Substitutions in an antibody Fv directed at a mycobacterial secreted protein

The target was a secreted protein from Mycobacterium, with the sequence: MRVSLFLSDAAQADAQSGKVHALGLGWRQCQTPTPPFALVLFLDIDWDETNKQHQLKCQLLTADGDPVVVPGPHGPQRILFEAAAEAGRAPGAIHGTSVRMPLTLNIPAGIPLEPGIYEWRVEVEGYERATAVEAFIVAGGGHPPASCG

The starting Fv, numbered sequentially along each chain, was: VH: DVQLQESGPSLVKPSQTLSLTCSVTGDSITEKSWSWIRKFPGNRLEYMGYVDYDGYTYYNPSLKSRISITRDTSKNQYYLDLNSVTTEDTATYYCANGKLEYWGQGTLVTVSA VL: DIVLTQSPATLSVTPGNSVSLSCRASQSIMMFVHWYQQKSHESPRLLIKYASTLMSGIPSRFRGRGRGTRFRLSINSVETEDFGMYFCQQSYTRPKTFGGGTKLEIK

Computed backbone of the complex, before any changes:
């Protein structure tokens, strides 16, 4: 199991093609409160991992390893998303080959972030090596770009 | 209020492992990240690494594979192990939170034959 | 690693006078610099985060400024409790690094 993570301005997975359509891929700096953006993930699922449900956790951390906590309707809450993913084997699949599963997570605008460096971390439960991180910067005081860039 | 307290031996022989404990009160160590910093004679400060709220670690590359930071959530403590020490590891060792806002009092560790 | 160079190494001042301490980064670190005070036999105390944000409980005579590679800590009308070591620290890239310090001492 391997996972890749990218930051984009917007993304949509296309179930029919198995591809992702992404705009503004690769930004590293963002304003606060954040604009809308998207996480793009690829799970590379090995043959012996197909036909099983896999649990994913995506979370936002500071570069110091603290969870990002924001006000929520039920009090302070972490920026954390959980998902389950499962890939089958296509008819005629060659034994031992992997399957790439694309996933997108569209994040609404409005995350209030103090100045700092932040990272998104994705992990797959039970697979220590199936982790990915992508970092970005929020600058205060100055006049950063009006969007992620 | 968050308080941090370092404990451990003040004298370690060369080639041994330096082992320190940080006891945290006023917060749960599973809610935040926790760091180790050291100050050498001559006032040079070095960031050593952290354990994050979820148990992942970061280590300063300058310490290579000699450093290990672990925690015991039931005791609300986290630990520093520094292997194969030399006299150059003589320093005051501090524990601190991840943002380096709250520091322990510091403990002097001397590495000497 | 990002190198922070502090100057001067020692600054002697008569209480009541104002001073300015310098920190220069080996590359741009935007505003990701923080200032600490350490008095004898004490732990470092965070004074200013992100170049210019004064921490709660720190006297307003302390002021930070700068962006990019050049940063300054100013103390207006130095008081006797201000003498000690001052360190800048960057959080722009891992590992975090510290400057070599400036000793503020009585003239």
């Amino acid at each position: 199991m391997r996972v890749s993570l990218f930051l984009s301005d917007a993304a949509q997975a296309d179930a029919q093609s198995g591809k992702v359509h992404a705009l503004g891929l690769g930004w590293r700096q963002c304003q606060t409160p954040t604009p809308p953006f998207a996480l793009v993930l690829f799970l590379d699922i090995d043959w012996d991992e197909t036909n099983k449900q896999h649990q994913l956790k995506c979370q936002l951390l500071t570069a110091d390893g603290d969870p990002v906590v924001v006000p929520g309707p039920h009090g302070p809450q972490r920026i954390l998303f959980e998902a389950a993913a499962e890939a089958g084997r296509a008819p005629g699949a060659i034994h031992g080959t992997s399957v790439r599963m694309p996933l997108t997570l569209n994040i609404p605008a409005g995350i209030p972030l103090e100045p700092g460096i932040y990272e998104w971390r994705v992990e797959v439960e039970g697979y220590e090596r199936a982790t990915a991180v992508e970092a970005f910067i929020v600058a205060g005081g100055g006049h950063p770009p009006a969007s992620c860039g | 209020d968050v308080q941090l307290q370092e404990s451990g031996p003040s004298l370690v022989k060369p080639s041994q492992t330096l082992s320190l404990t940080c006891s945290v009160t006023g917060d749960s160590i599973t809610e935040k990240s926790w760091s180790w910093i050291r100050k050498f004679p001559g006032n040079r400060l070095e960031y050593m690494g952290y354990v994050d709220y979820d148990g992942y670690t970061y280590y300063n590359p300058s310490l290579k594979s000699r450093i290990s930071i672990t925690r015991d959530t039931s005791k609300n403590q986290y630990y520093l192990d520094l292997n194969s020490v030399t006299t150059e590891d003589t320093a005051t060792y501090y524990c601190a939170n991840g943002k380096l806002e709250y520091w322990g009092q510091g403990t002097l560790v001397t590495v000497s034959a | 690693d990002i190198v922070l160079t502090q100057s001067p190494a020692t600054l002697s001042v008569t209480p009541g006078n104002s001073v300015s301490l310098s920190c220069r980064a080996s590359q741009s670190i935007m505003m990701f610099v923080h200032w600490y005070q350490q008095k004898s036999h004490e732990s470092p105390r965070l004074l200013i985060k992100y170049a210019s944000t004064l921490m709660s409980g720190i006297p307003s005579r302390f002021r930070g400024r700068g962006r990019g590679t050049r940063f300054r800590l100013s103390i207006n009308s130095v008081e006797t409790e201000d003498f000690g070591m001052y360190f800048c620290q960057q959080s722009y890239t891992r590992p975090k690094t510290f400057g070599g310090g400036t000793k503020l001492e009585i003239k």

All structures and binding outcomes described here were computed, and none was measured.

Candidate 1. The substitutions were heavy-chain T30->S and light-chain M31->N and V33->L. The threonine had grazed target R78, the methionine had rested against target P115 and A139, and the valine had made no steady contact. In this variant, the predicted interaction was weakened, and the starting design remained the parent sequence. Asparagine only brushed A139, and the other new residues made no lasting contact. Lost nonpolar packing was a plausible cause, although it was not isolated.

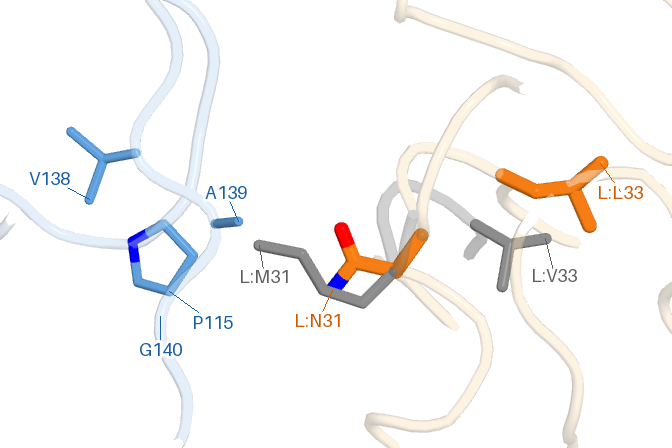
Light-chain M31->N and V33->L are shown with target P115 and A139, with old side chains gray, new ones orange and target residues blue. Only one of the repeated predictions is pictured each time, with dashes for its possible hydrogen bonds; only those that persist from model to model count as bonds in the text.

Candidate 2. Light-chain F32->Y added a hydroxyl to a ring that lay against target G116, I117 and I137. Introducing it brought a large decline in predicted binding, and it was discarded. No reliable binding geometry emerged. The largely nonpolar patch may have accommodated a polar group poorly.

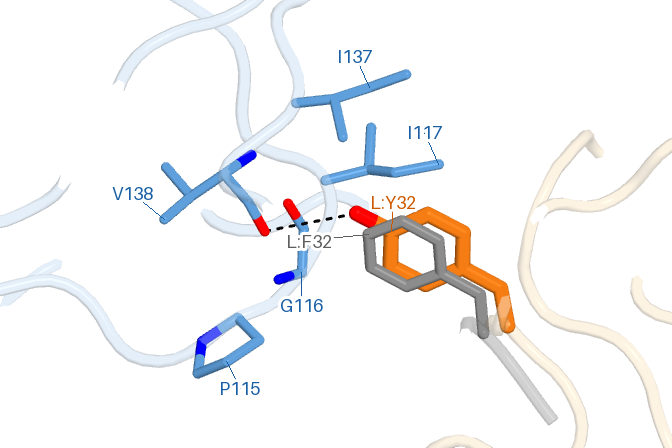
Light-chain F32->Y is shown with target G116, I117 and I137.

Candidate 3. The heavy chain received K32->W, S33->A and Y58->H. The lysine had skimmed target D66, the serine had lain against target G65 and hydrogen-bonded to D66 and the D64 backbone, and the tyrosine had no steady contact. The substitutions strengthened predicted binding, and all three entered the parent sequence. Tryptophan packed against D66, and histidine stayed clear of the target. Alanine kept the G65 contact and a hydrogen bond from its own backbone to D66, but lacked the bonds of the serine hydroxyl. Better packing on this loop may have outweighed their loss.

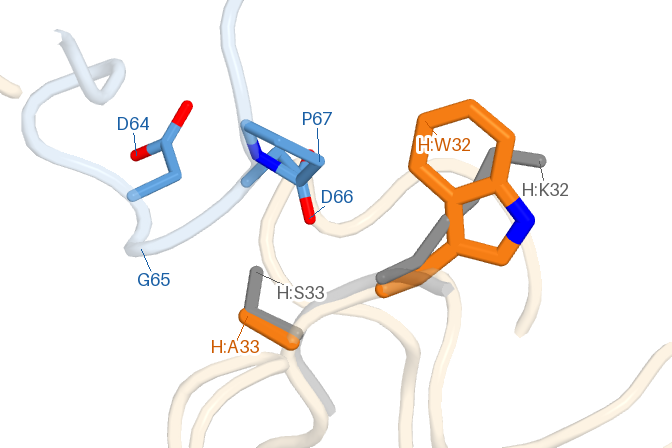
Heavy-chain S33->A and K32->W are shown with target D64, G65 and D66.

Candidate 4. Heavy-chain Y56->E and K99->P were combined with light-chain F32->R. The tyrosine had contacted target R121 and E123, the lysine had grazed target D64 and D66, and the phenylalanine had covered target G116, I117 and I137. Given these substitutions, the variant was expected to fall far short of the parent sequence in binding and was dropped. It could not be placed with confidence. An acid near E123, a constrained loop backbone and a charge on the isoleucines were all possible liabilities.

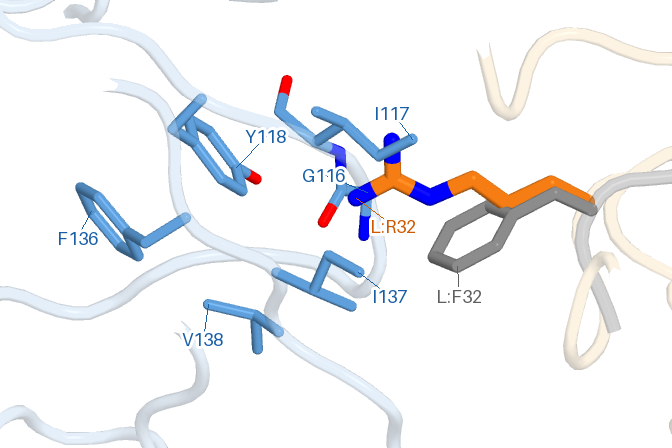
Light-chain F32->R is shown near target I117 and I137, with the variant overlaid on the earlier design's pose.

Candidate 5. Heavy-chain Y50->H and T57->L accompanied light-chain S91->A. The tyrosine had packed against target D64 and G65, the threonine had no steady contact, and the serine had brushed target I117. The modelled interface was plausibly more stable afterward, and all three substitutions were carried forward. Histidine only skimmed target A63 through G65, leucine made no steady contact, and alanine still brushed I117. Heavy-chain Y56 also lost its hold on target E123. These contacts did not explain the gain.

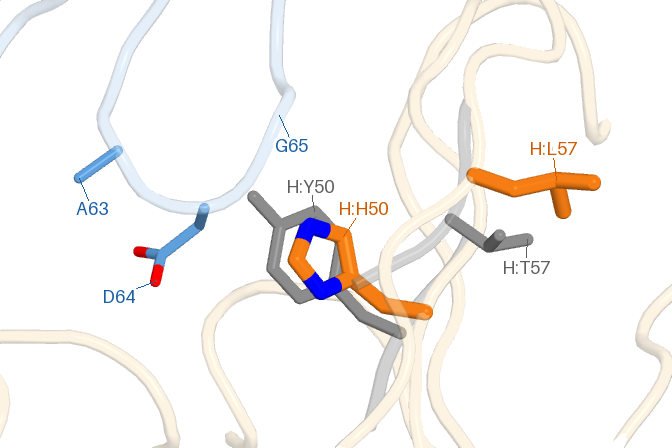
Heavy-chain Y50->H and T57->L are shown with target A63, D64 and G65.

Candidate 6. Light-chain R94->Y replaced an arginine that formed a salt bridge with target E119 and a hydrogen bond to the backbone of target A63. Set against the parent sequence, the variant was about equal in predicted binding and was not adopted. Tyrosine made no steady contact, and heavy-chain D52 now lay near the like charge of E119. The arginine's bonds apparently contributed little net stability, as can happen when water competes for polar groups.

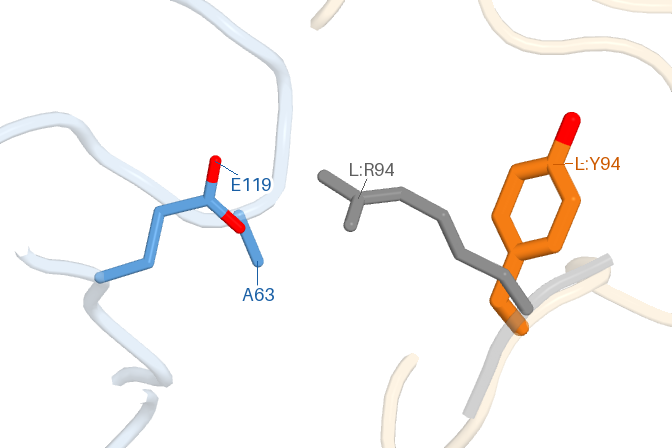
Light-chain R94->Y is shown with target A63 and E119.

Candidate 7. Heavy-chain A33->K and D52->A were joined by light-chain M31->F. The alanine had contacted target G65 and D66, the aspartate had touched G65 and paired with target R121, and the methionine had rested on target A139. In this variant, the computed interaction was greatly weakened, so the parent sequence stood. No dependable structure resulted. Crowding at G65 and removal of the R121 salt bridge were both reasonable suspects.

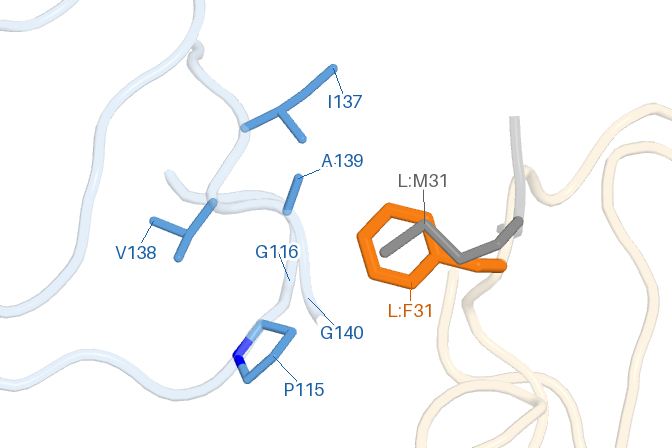
Light-chain M31->F is shown with target P115, I137 and A139.

Candidate 8. The substitutions were heavy-chain H50->Y and Y56->K and light-chain F32->Y. The histidine had skimmed target A63 through G65, the tyrosine had lain against target R121 and T131, and the phenylalanine had covered the target's isoleucine patch. Introducing them produced a decline in predicted binding, and none was kept. Heavy-chain Y50 met target D64, heavy-chain K56 paired with target E123, and light-chain Y32 kept its packing while bonding to the backbone of target V138. The new bonds did not account for the decline, although light-chain F32->Y had already been unfavorable alone.

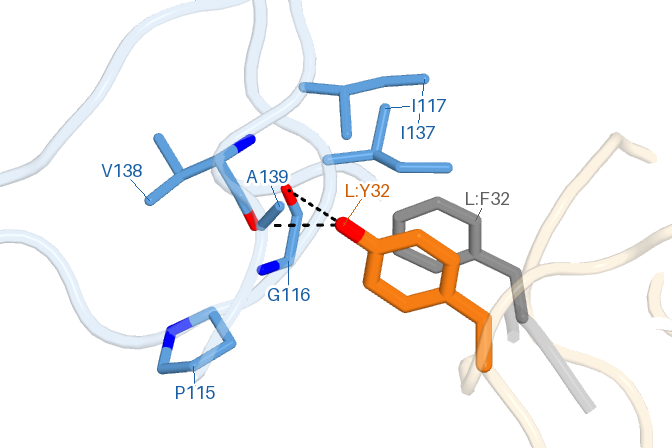
Light-chain F32->Y is shown with target I117, I137 and V138.

Candidate 9. Light-chain Y50->R replaced a ring that lay against target P115 and G116. The substitution strengthened predicted binding and became part of the parent sequence. Arginine retained the P115 contact and formed a salt bridge with target E114. Its long side chain probably suited this loop by laying methylene groups against the proline while carrying a positive charge to the neighboring acid.

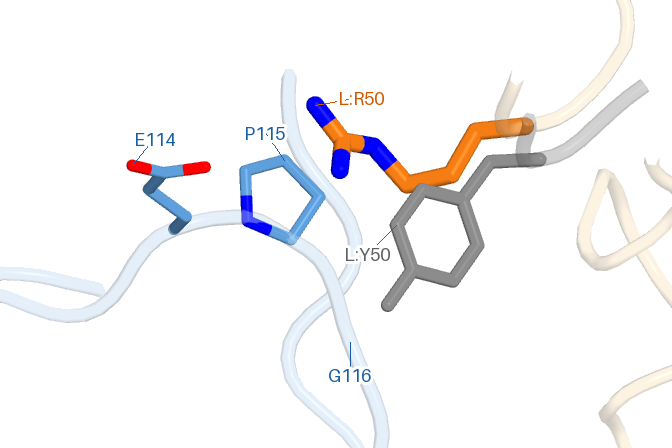
Light-chain Y50->R is shown with target E114, P115 and G116.

Candidate 10. The heavy chain received E31->D, G98->A and K99->L. The glutamate had paired with target R78, the glycine had grazed target D64, and the lysine had lightly touched target D64 and D66. With these substitutions, the variant was expected to bind less well than the parent sequence and was set aside. Aspartate preserved the salt bridge, alanine packed against D64, and leucine remained marginal. Heavy-chain H50 gained a bond to the D64 backbone, and light-chain K49 paired with target E114. The contacts offered no clear explanation, though removing a positive charge beside two acids may have been costly.

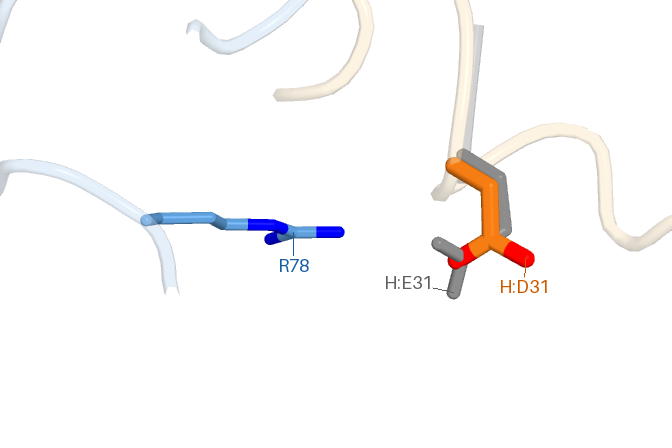
Heavy-chain E31->D is shown with target R78.

Candidate 11. Heavy-chain W32->M, A33->F and Y56->W were made together. The tryptophan had by then only brushed target D66, the alanine had contacted target G65 and D66, and the tyrosine had rested on target R121 and T131. The modelled interface was plausibly much less stable, and the parent sequence was retained. Neither methionine nor phenylalanine held a contact, the new tryptophan lay against target E123, and heavy-chain Y53 lost its backbone bond to G65. A bulky ring in place of alanine may have pushed the target loop away.

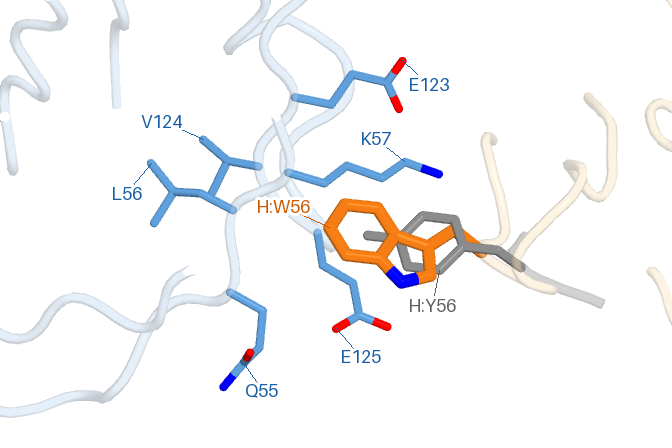
Heavy-chain Y56->W is shown near target K57 and E123, with the old binder overlaid on the new pose.

Candidate 12. Light-chain K49->R, R94->K and K96->R each conserved a positive charge. The original residues had, respectively, grazed target E114, bonded to target E119 and A63, and paired with target D64. Compared with the parent sequence, the variant was essentially indistinguishable in predicted binding and was not taken forward. Both salt bridges survived, while the A63 hydrogen bond and the faint E114 contact disappeared. The exact shape of these basic side chains seemed to matter little.

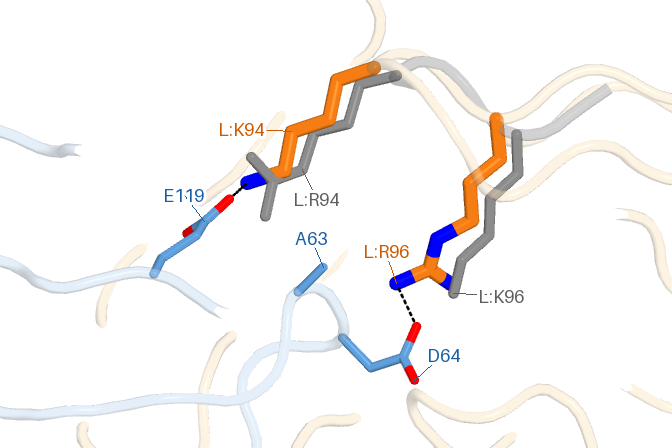
Light-chain R94->K and K96->R are shown with target A63, D64 and E119.

Candidate 13. The heavy chain received D52->E, Y53->M and G98->V. The aspartate had contacted target G65 and R121, and the glycine had skimmed target D64. The tyrosine had nestled among target Q59, L61, P67 and R78, hydrogen-bonding to Q59 and, backbone to backbone, to G65. In this variant, the predicted interaction was sharply weakened, and the substitutions were rejected. Glutamate kept the R121 salt bridge and valine met D64, but methionine reached only P67 and R78. Despite some gains elsewhere, heavy-chain A33, D54 and Y56 each lost a contact. Removal of the ring, added bulk nearby, or both probably disturbed the fit.

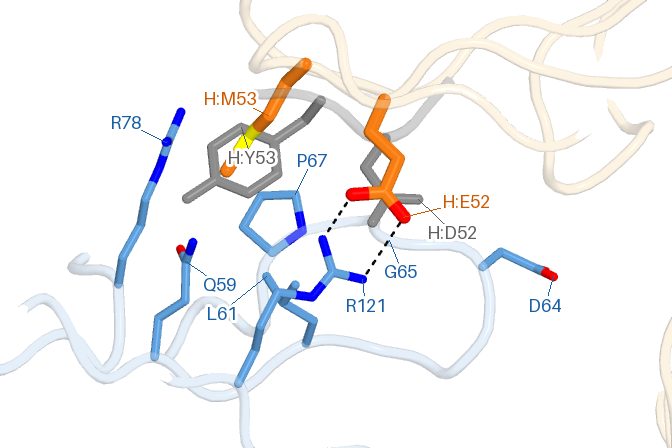
Heavy-chain Y53->M and D52->E are shown with target Q59, L61, G65, P67, R78 and R121.

Candidate 14. Heavy-chain A33->N was combined with light-chain M30->W and F32->M. The alanine had adjoined target G65 and D66, while both light-chain residues had touched target I137, the phenylalanine also covering G116 and I117. Introducing the three gave a steep decline in predicted binding, and they were abandoned. The arrangement of the complex was uncertain. Crowding of the target loop or reshaped packing around I137 could have been responsible.

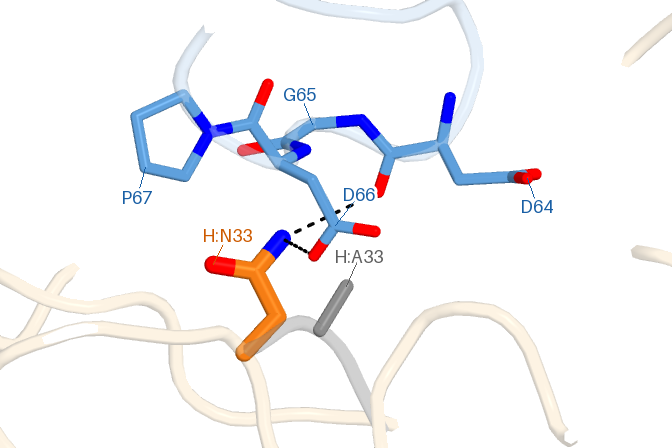
Heavy-chain A33->N is shown with target D64, G65 and D66.

Candidate 15. Heavy-chain D52->W and G98->N accompanied light-chain F32->G. The aspartate had engaged target G65 and R121, the glycine had grazed target D64, and the phenylalanine had covered the target's isoleucine patch. These substitutions greatly weakened predicted binding and left the parent sequence in place. No trustworthy geometry was obtained. The likely costs included exchanging a compact acid for a large ring and stripping a nonpolar surface of its partner.

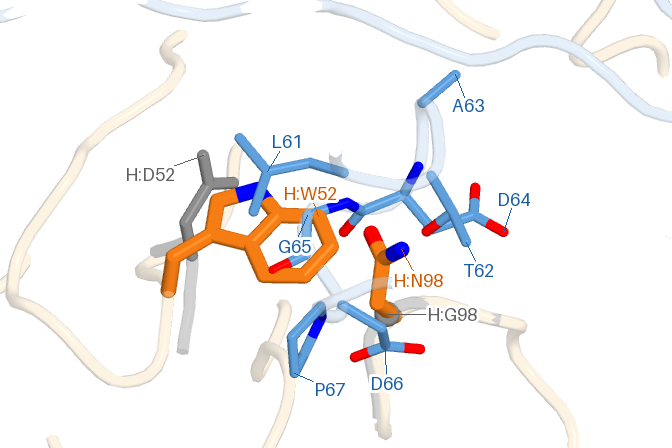
Heavy-chain D52->W and G98->N are shown near target D64 and G65, with the variant overlaid on the earlier design's pose.

Candidate 16. Heavy-chain A33->R alone replaced the alanine that sat against target G65 and bonded through its backbone to target D66. Given this substitution, binding was expected to fall far below that of the parent sequence, and alanine was kept. Arginine contacted target A63, D64 and G65, and heavy-chain Y56 and K99 gained interactions. However, the backbone bond to D66 vanished, heavy-chain D52 left G65, and heavy-chain Y53 lost its packing with target L61 and its bond to G65. The long side chain apparently prevented a close fit, even though its charge complemented the acidic loop.

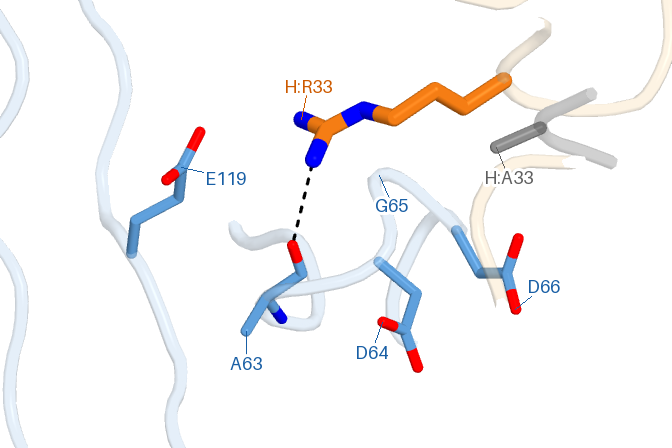
Heavy-chain A33->R is shown with target A63, D64, G65 and D66.

Candidate 17. Heavy-chain K99->R was combined with light-chain F32->Y and K96->Y. The heavy-chain lysine had brushed target D64 and D66, the phenylalanine had covered target G116, I117 and I137, and the light-chain lysine had paired with D64. The modelled interface was plausibly less stable, and the parent sequence was unchanged. Arginine packed against D64 and paired with D66, light-chain Y32 kept the ring's contacts, and light-chain Y96 traded the salt bridge for hydrogen bonds to target A63 and D64. That trade or the hydroxyl on light-chain Y32 may have outweighed the gains.

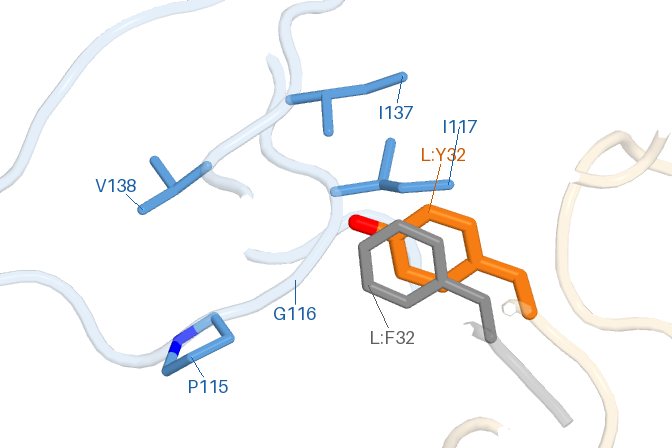
Light-chain F32->Y is shown with target G116, I117 and I137.

The best design was candidate 9, which carried heavy-chain K32->W, S33->A, Y50->H, T57->L and Y58->H with light-chain Y50->R and S91->A. Its interface was modelled with confidence, and its predicted binding far exceeded that of the starting Fv.

Its sequence was: VH: DVQLQESGPSLVKPSQTLSLTCSVTGDSITEWAWSWIRKFPGNRLEYMGHVDYDGYLHYNPSLKSRISITRDTSKNQYYLDLNSVTTEDTATYYCANGKLEYWGQGTLVTVSA VL: DIVLTQSPATLSVTPGNSVSLSCRASQSIMMFVHWYQQKSHESPRLLIKRASTLMSGIPSRFRGRGRGTRFRLSINSVETEDFGMYFCQQAYTRPKTFGGGTKLEIK

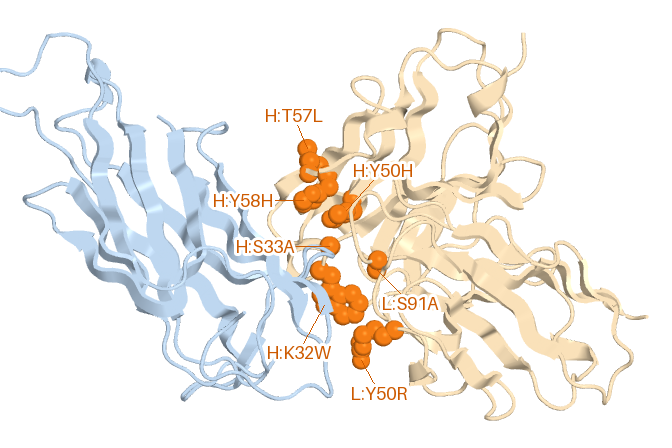
The whole final complex is shown with the target pale blue, the binder pale orange and the side chains that differ from the start as orange spheres.

The predictions favored a binder that fitted closely around the target loop from D64 to P67. This called for a small residue such as alanine at heavy-chain position 33. Every candidate with lysine, phenylalanine, asparagine or arginine there fared much worse, although only arginine was tested alone. Nearby, the best design kept aromatic heavy-chain Y53 against target Q59, L61, P67 and R78, and heavy-chain Y56 against target R121 and T131. The heavy-chain acids E31, D52 and D54 met the target's basic R78, R121 and K57, though their individual contributions were not isolated.

On the light chain, the predictions favored phenylalanine at position 32 over target G116, I117 and I137, flanked by light-chain M30, M31 and Y92, and arginine at position 50 opposite target E114. Either lysine or arginine at light-chain position 96 could pair with target D64, whereas the salt bridge from position 94 appeared dispensable. The changes to avoid were bulk at heavy-chain position 33 and replacement of light-chain F32, even by tyrosine. Replacing heavy-chain D52, Y53 or Y56 was also disfavored, on the weaker evidence of combined substitutions. Extra polar contacts did not reliably improve predicted binding, particularly when existing packing and backbone hydrogen bonds were lost.